# Mutating a minibinder against a replication factor A C-terminal domain

The surface covered by the binder consisted of a partly hydrophobic group of strands, the loops beside them, and a neighbouring helix with a cluster of glutamates near its end. It belonged to the target, a replication factor A C-terminal domain-containing protein from flowering plants (Mesangiospermae). The binder had 82 residues and met this surface with three helices, a short strand and connecting loops.

Target sequence: MEGDKTSTESVTCTILCIDHTDMCYRVCADCERTISTPISLCSFCHSSNSKRLFRILMSVATHTQVLTVICFDRVSTLLFGCSADHFFNFAKLHPFSEITVNEILEGEMFTMTLSKPINANAQHIRVTSAVPLSSKFRPAIQVLRESYAS

Starting binder: MSNLEKLRISLIRKRRRRSPDFDEDPEEFVDSIMEAFKRQIEEDGELEFNGKIFKTLEEFDAWLEGWGKQNAEARKRKDKRF

This is the structural model for those sequences.
């Protein structure tokens, strides 16, 4: 009705790929405001503590179309099964982890709730929830750990 | 074979492996995705994939070559387990 800023819908889709080259951003660990570099102090609370949050662009296919969507930290944490810092610390020890996550998630099917921006300043379609269709879905960090547990 | 055809084959293989519980024919499902790529370029004038814009299937196919090489390298390291 009046006042709609976004529209939402639930779709069955499959992940085609993720952009594994830009999967996170940094925030102040205390207030969660975005900071531009890892050595910057938070401009609001002046803390030197930072953490990473997931921000993952991906392409998904519905029955009728291919969409580019963005998953922020909460939904991405469900897909990965760990925090962004945990994943990237793991990736420091295990080269190709980012590419391997793309292989792990490609082809997995979900019911996703999509929030479509209505105004012209809107960015990508946001995934607000993702529920795997297969009861055998495993978060990506579990599959990664098994790949390196030799 | 084209990089698009390599992608088609890869998606069919993963669909069969990841979702064995579904009755849906994997080839029909993946072919609908391939048709959507074509339709979005031909009818919408562009395809956005992974944040990048392609105006022709040839541009998309060429981009997929780099993507495929990265994935093939990762797959070699994992094939001992799968």
């Amino acid at each position: 009705m009046e006042g709609d800023k976004t529209s939402t819908e639930s779709v069955t889709c499959t992940i085609l790929c993720i952009d594994h080259t830009d999967m996170c951003y940094r925030v102040c660990a205390d207030c969660e405001r975005t900071i531009s570099t890892p050595i910057s102090l938070c401009s609001f609370c002046h803390s030197s503590n930072s953490k990473r949050l997931f921000r993952i662009l991906m392409s998904v296919a519905t029955h009728t179309q291919v969409l580019t969507v963005i998953c922020f930290d909460r939904v991405s944490t469900l897909l990965f099964g760990c925090s962004a810092d945990h994943f990237f610390n793991f990736a420091k020890l295990h080269p190709f982890s980012e590419i391997t996550v793309n292989e792990i998630l490609e082809g997995e099917m979900f019911t996703m709730t999509l929030s479509k921006p209505i105004n012209a300043n809107a960015q990508h379609i946001r995934v607000t929830s993702a529920v795997p269709l297969s009861s055998k879905f495993r978060p990506a960090i579990q599959v990664l750990r098994e790949s390196y547990a030799s | 074979m084209s990089n698009l055809e390599k992608l088609r084959i890869s998606l069919i293989r993963k669909r069969r492996r990841r979702s064995p519980d579904f009755d849906e024919d994997p080839e029909e499902f993946v072919d609908s995705i391939m048709e959507a790529f074509k339709r979005q370029i031909e009818e919408d004038g562009e395809l956005e994939f992974n944040g990048k814009i392609f105006k022709t299937l040839e541009e998309f196919d060429a981009w997929l070559e780099g993507w495929g090489k990265q994935n093939a390298e990762a797959r070699k390291r994992k094939d001992k387990r799968f």

All structures and binding effects were computed, not measured, and may be mistaken. Each step mutated the incumbent, meaning the best design so far, and was judged against it. Residues belong to the binder unless identified as the target's.

## Step 1: R39Q

R39, in helix 2, formed a hydrogen bond to the backbone of target T64. With glutamine in its place, the modelled interaction got weaker, and the mutation was dropped. Q39 made no lasting contact, although F29 gained one with target H63. The shorter side chain probably could not reach the loop backbone.

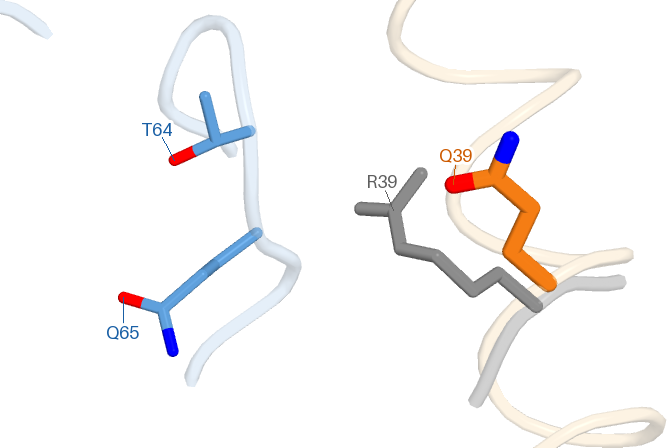
R39Q beside target T64 and Q65, with the old side chain in gray, the new one in orange and target residues in blue. Here and below, any dashes link polar atoms that lie close in one sampled model; the text counts only contacts that most of the models share.

## Step 2: F49T

The ring of F49, on the binder's strand, lay against target L16, C17, S59 and V66. Predicted affinity was far lower with threonine, so F49 stayed. The variant could not be placed reliably on the target. A small, polar side chain presumably left this largely hydrophobic patch uncovered.

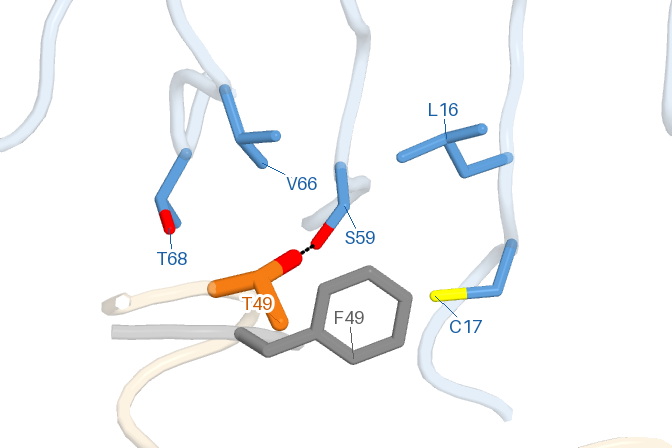
F49T with target L16, C17, S59, V66 and T68.

## Step 3: K14Y+A74S

In helix 1, K14 formed a salt bridge with target E106 and a hydrogen bond to the backbone of target E103. In helix 3, A74 rested on target I99. The double mutant was much less likely to bind, by the model, and was rejected. No dependable binding geometry emerged. Losing a positive charge beside the glutamates was a plausible cause, but so was placing a hydroxyl against isoleucine.

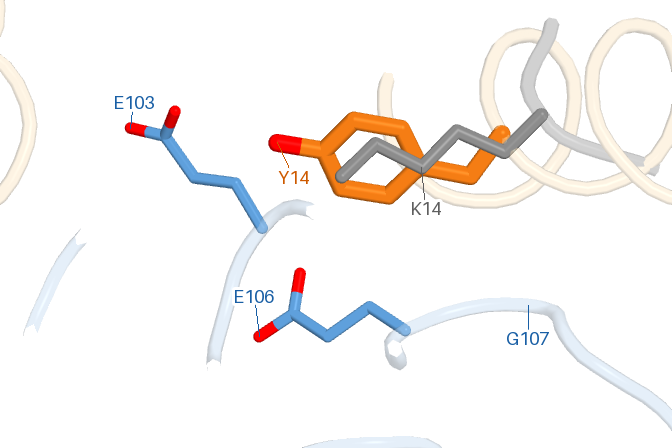
K14Y with target E103, E106 and G107.

## Step 4: R75K+R81H

Both arginines sat in helix 3, where R75 formed a salt bridge with target E103 and R81 only grazed the target's last three residues. Predicted affinity was about the same, and the incumbent remained. K75 hardly reached target E103, while H81 settled against target F96 and several other contacts rearranged. The gains and losses may have cancelled, or each may have mattered little.

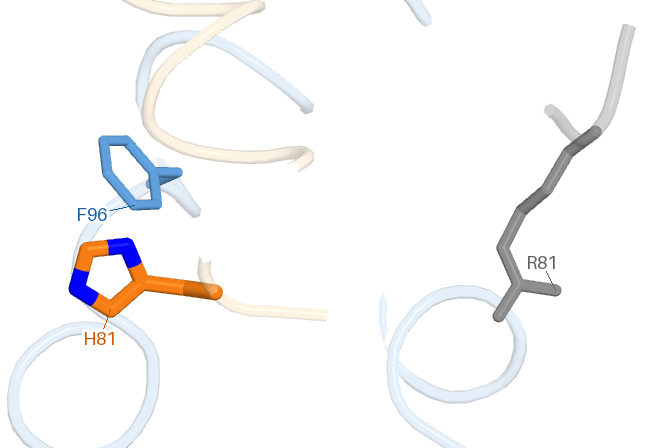
R81H near target F96, with the old binder laid onto the new pose.

## Step 5: R81V

This mutation changed only R81, with its faint contacts to target Y148, A149 and S150. The variant was level with the incumbent by the score and was not adopted. V81 had no persistent partner, suggesting that the arginine had contributed little at this edge of the interface.

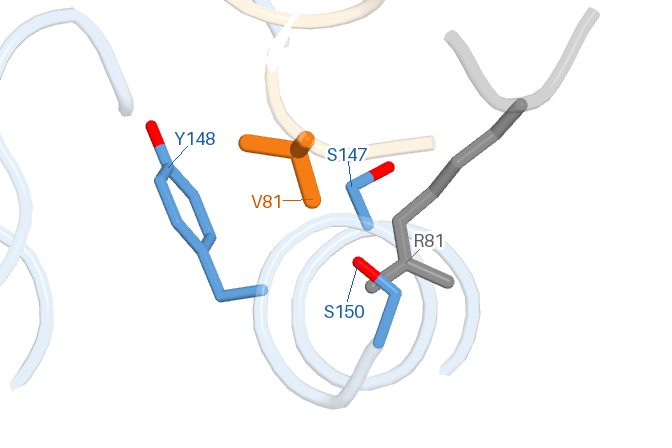
R81V with target S147, Y148 and S150, the old binder superimposed on the new pose.

## Step 6: R75K

Here lysine alone replaced R75, the salt-bridge partner of target E103. The modelled interaction was essentially unchanged, and arginine was retained. K75 lay against the glutamate without forming the bridge, and R18 lost its hydrogen bond to the backbone of target I104. Neither interaction appeared essential.

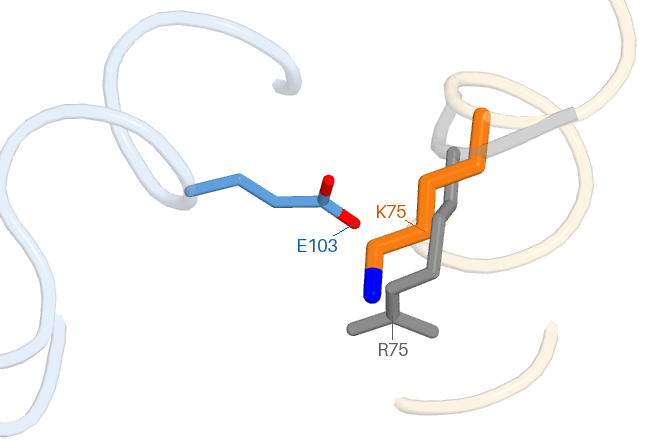
R75K beside target E103.

## Step 7: Q40E+R81K

Q40, in helix 2, was hydrogen-bonded to the backbone of target V66, while R81 brushed the target's C-terminus. Predicted affinity came out far lower, and both mutations were discarded. The model found no trustworthy placement for this variant. Glutamate, unlike glutamine, cannot ordinarily donate a hydrogen bond from its side chain, and its charge is costly to bury. Since position 81 had tolerated other residues, Q40E was the likelier cause, although it was never tested alone.

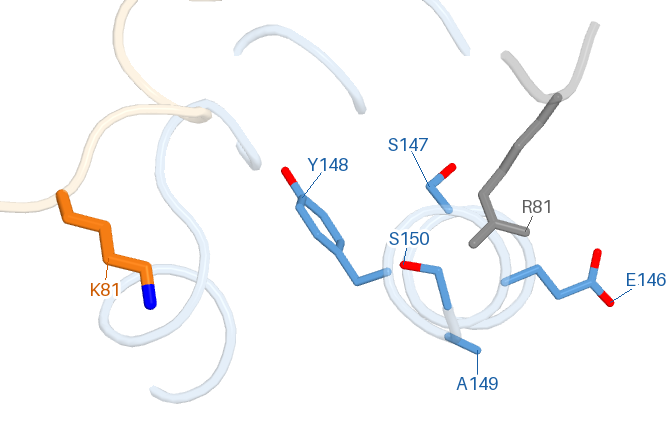
R81K with target E146, S147, Y148, A149 and S150, the variant superimposed on the earlier design's pose.

## Step 8: N71E

N71, in helix 3, leaned on target E103. Making it acidic left the design about as likely to bind, by the model, and the incumbent stood. E71 sat near the like charges of target E103 and E106, and some packing changed elsewhere. Repulsion would ordinarily be expected, and the contacts did not explain the absence of a penalty.

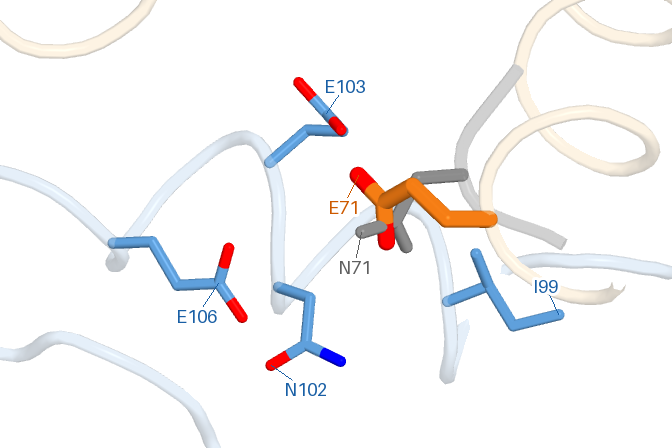
N71E with target I99, N102, E103 and E106.

## Step 9: A36R+K78H

A36 in helix 2 sat against target Q65, and K78 in helix 3 against target T100. The pair of mutations was inferior by the score and was set aside. Its bound arrangement was too uncertain for new contacts to be assigned. Arginine may have crowded the target loop where alanine had fitted, or histidine may have been a poor substitute for the flexible lysine.

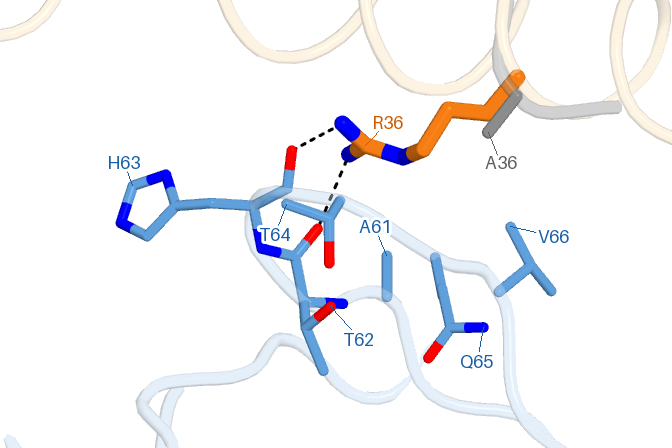
A36R beside the target segment from A61 to V66.

## Step 10: R18G

At the end of helix 1, R18 formed a salt bridge with target E108 and hydrogen bonds to the backbone of target E103 and I104. Removing its side chain made little difference to predicted affinity, and the incumbent was kept. G18 had no stable contact, but K14 picked up the bridge to target E108 and the bond to the backbone of target I104. The lysine, one helical turn away, seemed to compensate for the missing arginine.

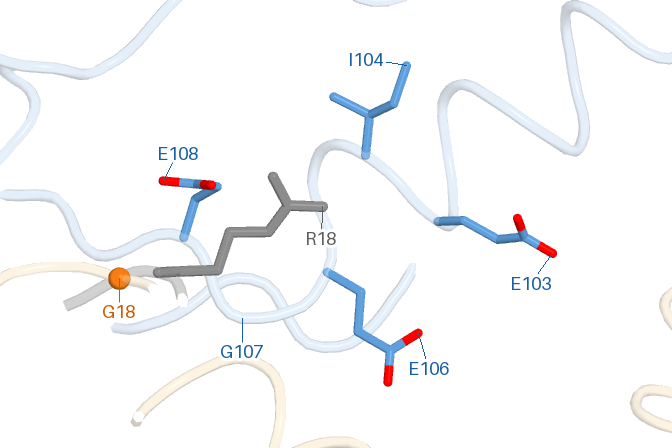
R18G with target E103, I104, E106, G107 and E108.

## Step 11: L7F

L7, in helix 1, made only glancing contact with target E106. With phenylalanine, the modelled interaction got much stronger, and this variant became the incumbent. F7 itself merely skimmed target L16, but the binder shifted on the target. R13 and R17 gained salt bridges with target E103, and R18 met target G107, while L11, F22 and A36 lost some packing. The larger ring probably acted indirectly, by changing how helix 1 was seated, since its own contact hardly accounted for so large a gain.

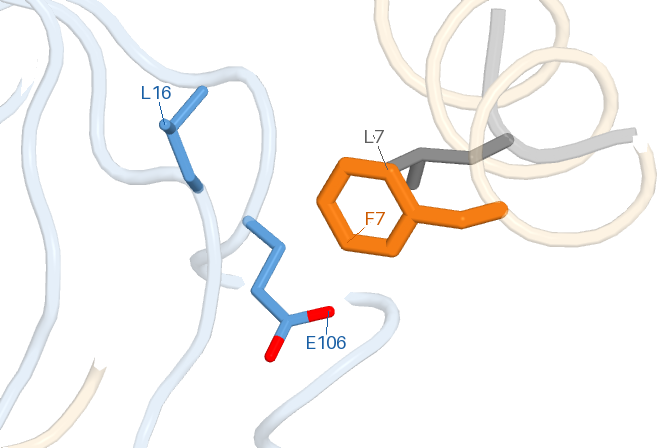
L7F with target L16 and E106.

## Step 12: W67R

In the new incumbent, W67 of helix 3 rested on target C17. Arginine made the design less likely to bind, by the model, so tryptophan stayed. R67 still touched target C17 and added a salt bridge with target E106. However, the binder moved, and R13 and R17 lost their bridges to target E103. The new charge pair apparently did not repay this rearrangement and the loss of a broad aromatic surface.

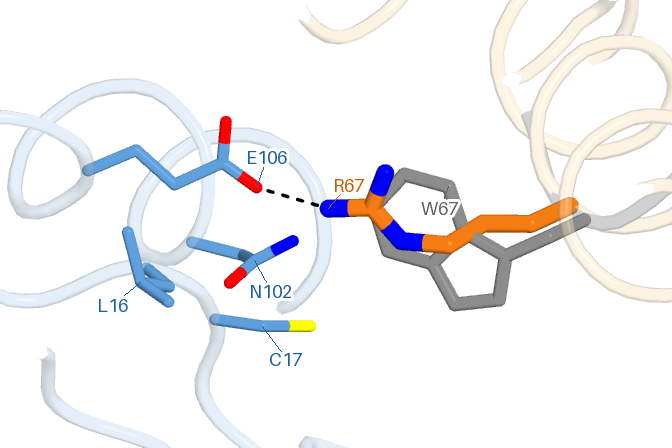
W67R with target L16, C17, N102 and E106, the old binder overlaid on the new pose.

## Step 13: R75S+F82K

R75 now lay just within reach of target I99, and the terminal F82 had no regular partner on the target. The score did not separate this variant from the incumbent, and neither mutation was kept. S75 lightly touched target E103, while K82 remained free. Both positions seemed peripheral in this arrangement.

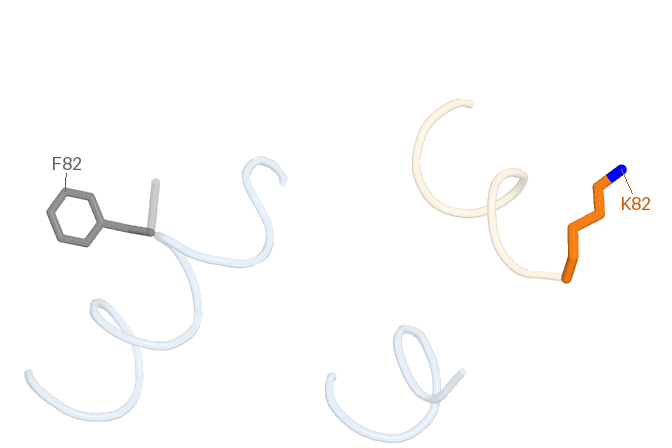
F82K, with the old binder laid onto the new pose and no target residue near enough to be drawn.

## Step 14: F37Q

F37 projected from helix 2 onto target V66. Predicted affinity was lower with glutamine, and the mutation was rejected. Q37 still met target V66, and E48 even gained hydrogen bonds to target T68 and H124. A polar amide was probably a poorer neighbour for valine than the phenyl ring had been, despite the added bonds nearby.

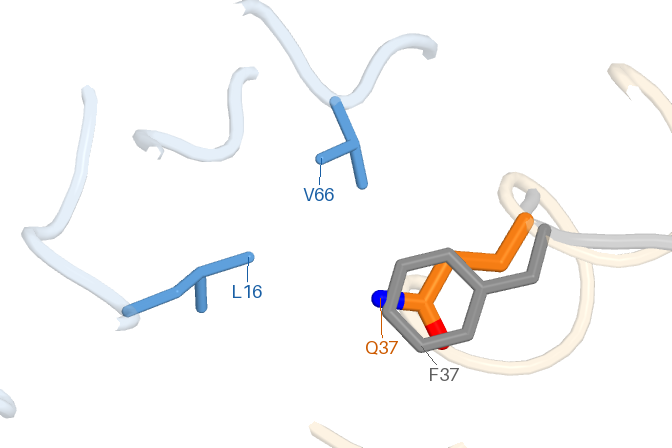
F37Q with target L16 and V66.

## Step 15: R15I+K78V

R15, in helix 1, lay on target M109 and formed hydrogen bonds to target T14 and the backbone of target G107. K78 had no sustained contact at this stage. The double mutant was superior by the score and became the incumbent, with L7F carried along.

I15 fitted against target G107 and M109, and V78 against target I104. The binder shifted again, bringing S19 onto target M109, F22 onto target L133 and E24 into a hydrogen bond with target H63. The bridges from R13 and R17 to target E103 disappeared, so they were evidently not indispensable. Hydrophobic packing and a more engaged loop plausibly outweighed the lost polar contacts, but the gain could not be assigned to either mutation alone.

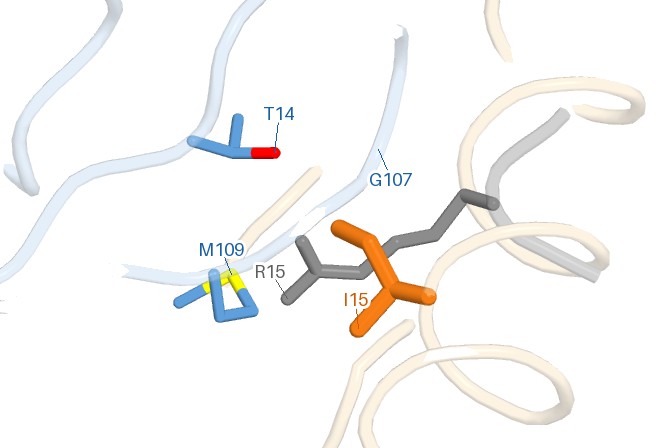
R15I with target T14, G107 and M109.

## Step 16: D21E+D61E

D21, in the loop after helix 1, touched target S134 and was hydrogen-bonded to the backbone of target S135. D61, in helix 3, did not consistently meet the target. The modelled interaction held steady, leaving the incumbent in place. E21 preserved those contacts and added a hydrogen bond to target S134, while E61 stayed unengaged. The extra bond may have been worth little in competition with water.

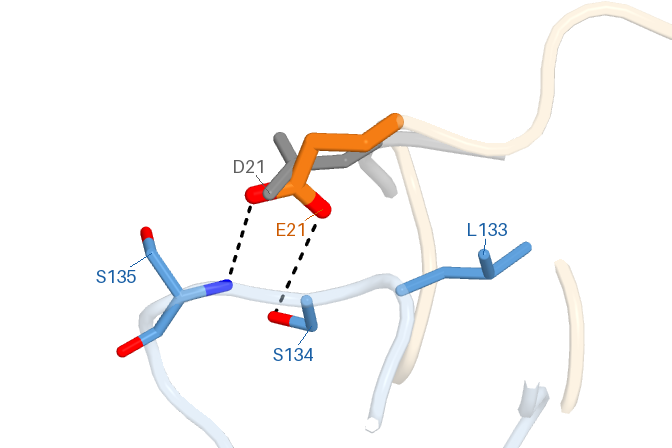
D21E with target L133, S134 and S135.

## Step 17: S32N

S32, in helix 2, formed a hydrogen bond to the backbone of target H63. Asparagine gave a similar predicted affinity and was not carried forward. N32 lost the bond and kept only a marginal contact with the histidine, which suggested that this bond was a minor contributor.

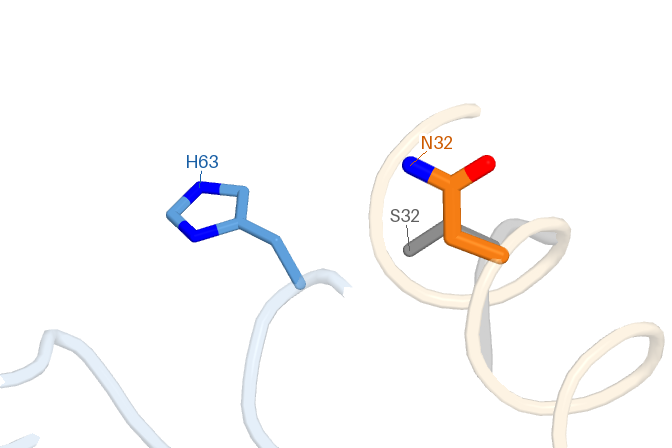
S32N beside target H63.

## Step 18: F7Y+L47W

F7 grazed target L16 and E106, and L47, on the binder's strand, lay against target V66. When both were enlarged, the modelled interaction got weaker, and the incumbent was retained. Y7 and W47 kept the same partners, but the backbone of N50 lost its hydrogen bond to target S59. Tryptophan may have nudged the strand out of position, or the tyrosine hydroxyl may have been poorly accommodated. The two effects were not separated.

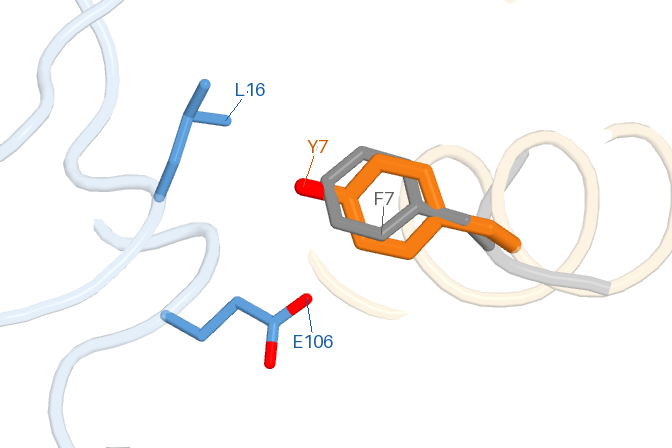
F7Y with target L16 and E106.

## The final design

The best design was the variant from step 15, which carried L7F+R15I+K78V. Its predicted affinity was far higher than that of the starting binder, and its interface was modelled with confidence.

Final binder: MSNLEKFRISLIRKIRRRSPDFDEDPEEFVDSIMEAFKRQIEEDGELEFNGKIFKTLEEFDAWLEGWGKQNAEARKRVDKRF

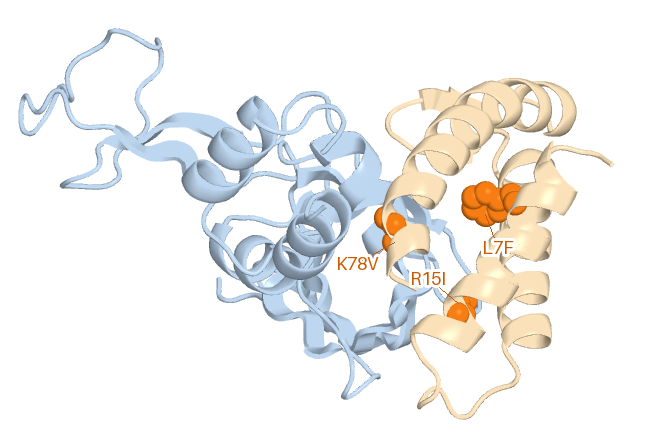
The final complex, with the target in pale blue, the binder in pale orange and the side chains that differ from the start as orange spheres.

## What this target wants from a binder

The predictions favored hydrophobic cover for target L16, C17 and V66. The binder supplied it with the aromatic residues F49, F37 and W67, and a polar or charged replacement at any of them lowered predicted affinity, most sharply at position 49. Phenylalanine was strongly preferred to leucine at position 7, probably for its effect on how the binder sat. I15 and V78, tested only together, added nonpolar contacts with target M109 and I104.

Around this core, the predictions favored a long hydrogen-bond donor, R39, for the backbone of target T64. Less certainly, because the evidence came from double mutants, they favored a neutral amide at position 40 for the backbone of target V66, a positive K14 beside the target's glutamates, and small residues at positions 36 and 74. Positions 18, 21, 32, 61, 71, 75, 81 and 82 tolerated the substitutions tried.

By the model, the changes to avoid were polar residues in the aromatic core and a shorter side chain at position 39, and possibly an acid at position 40 or extra bulk at positions 36 and 47. An added salt bridge or hydrogen bond did not by itself ensure higher predicted affinity.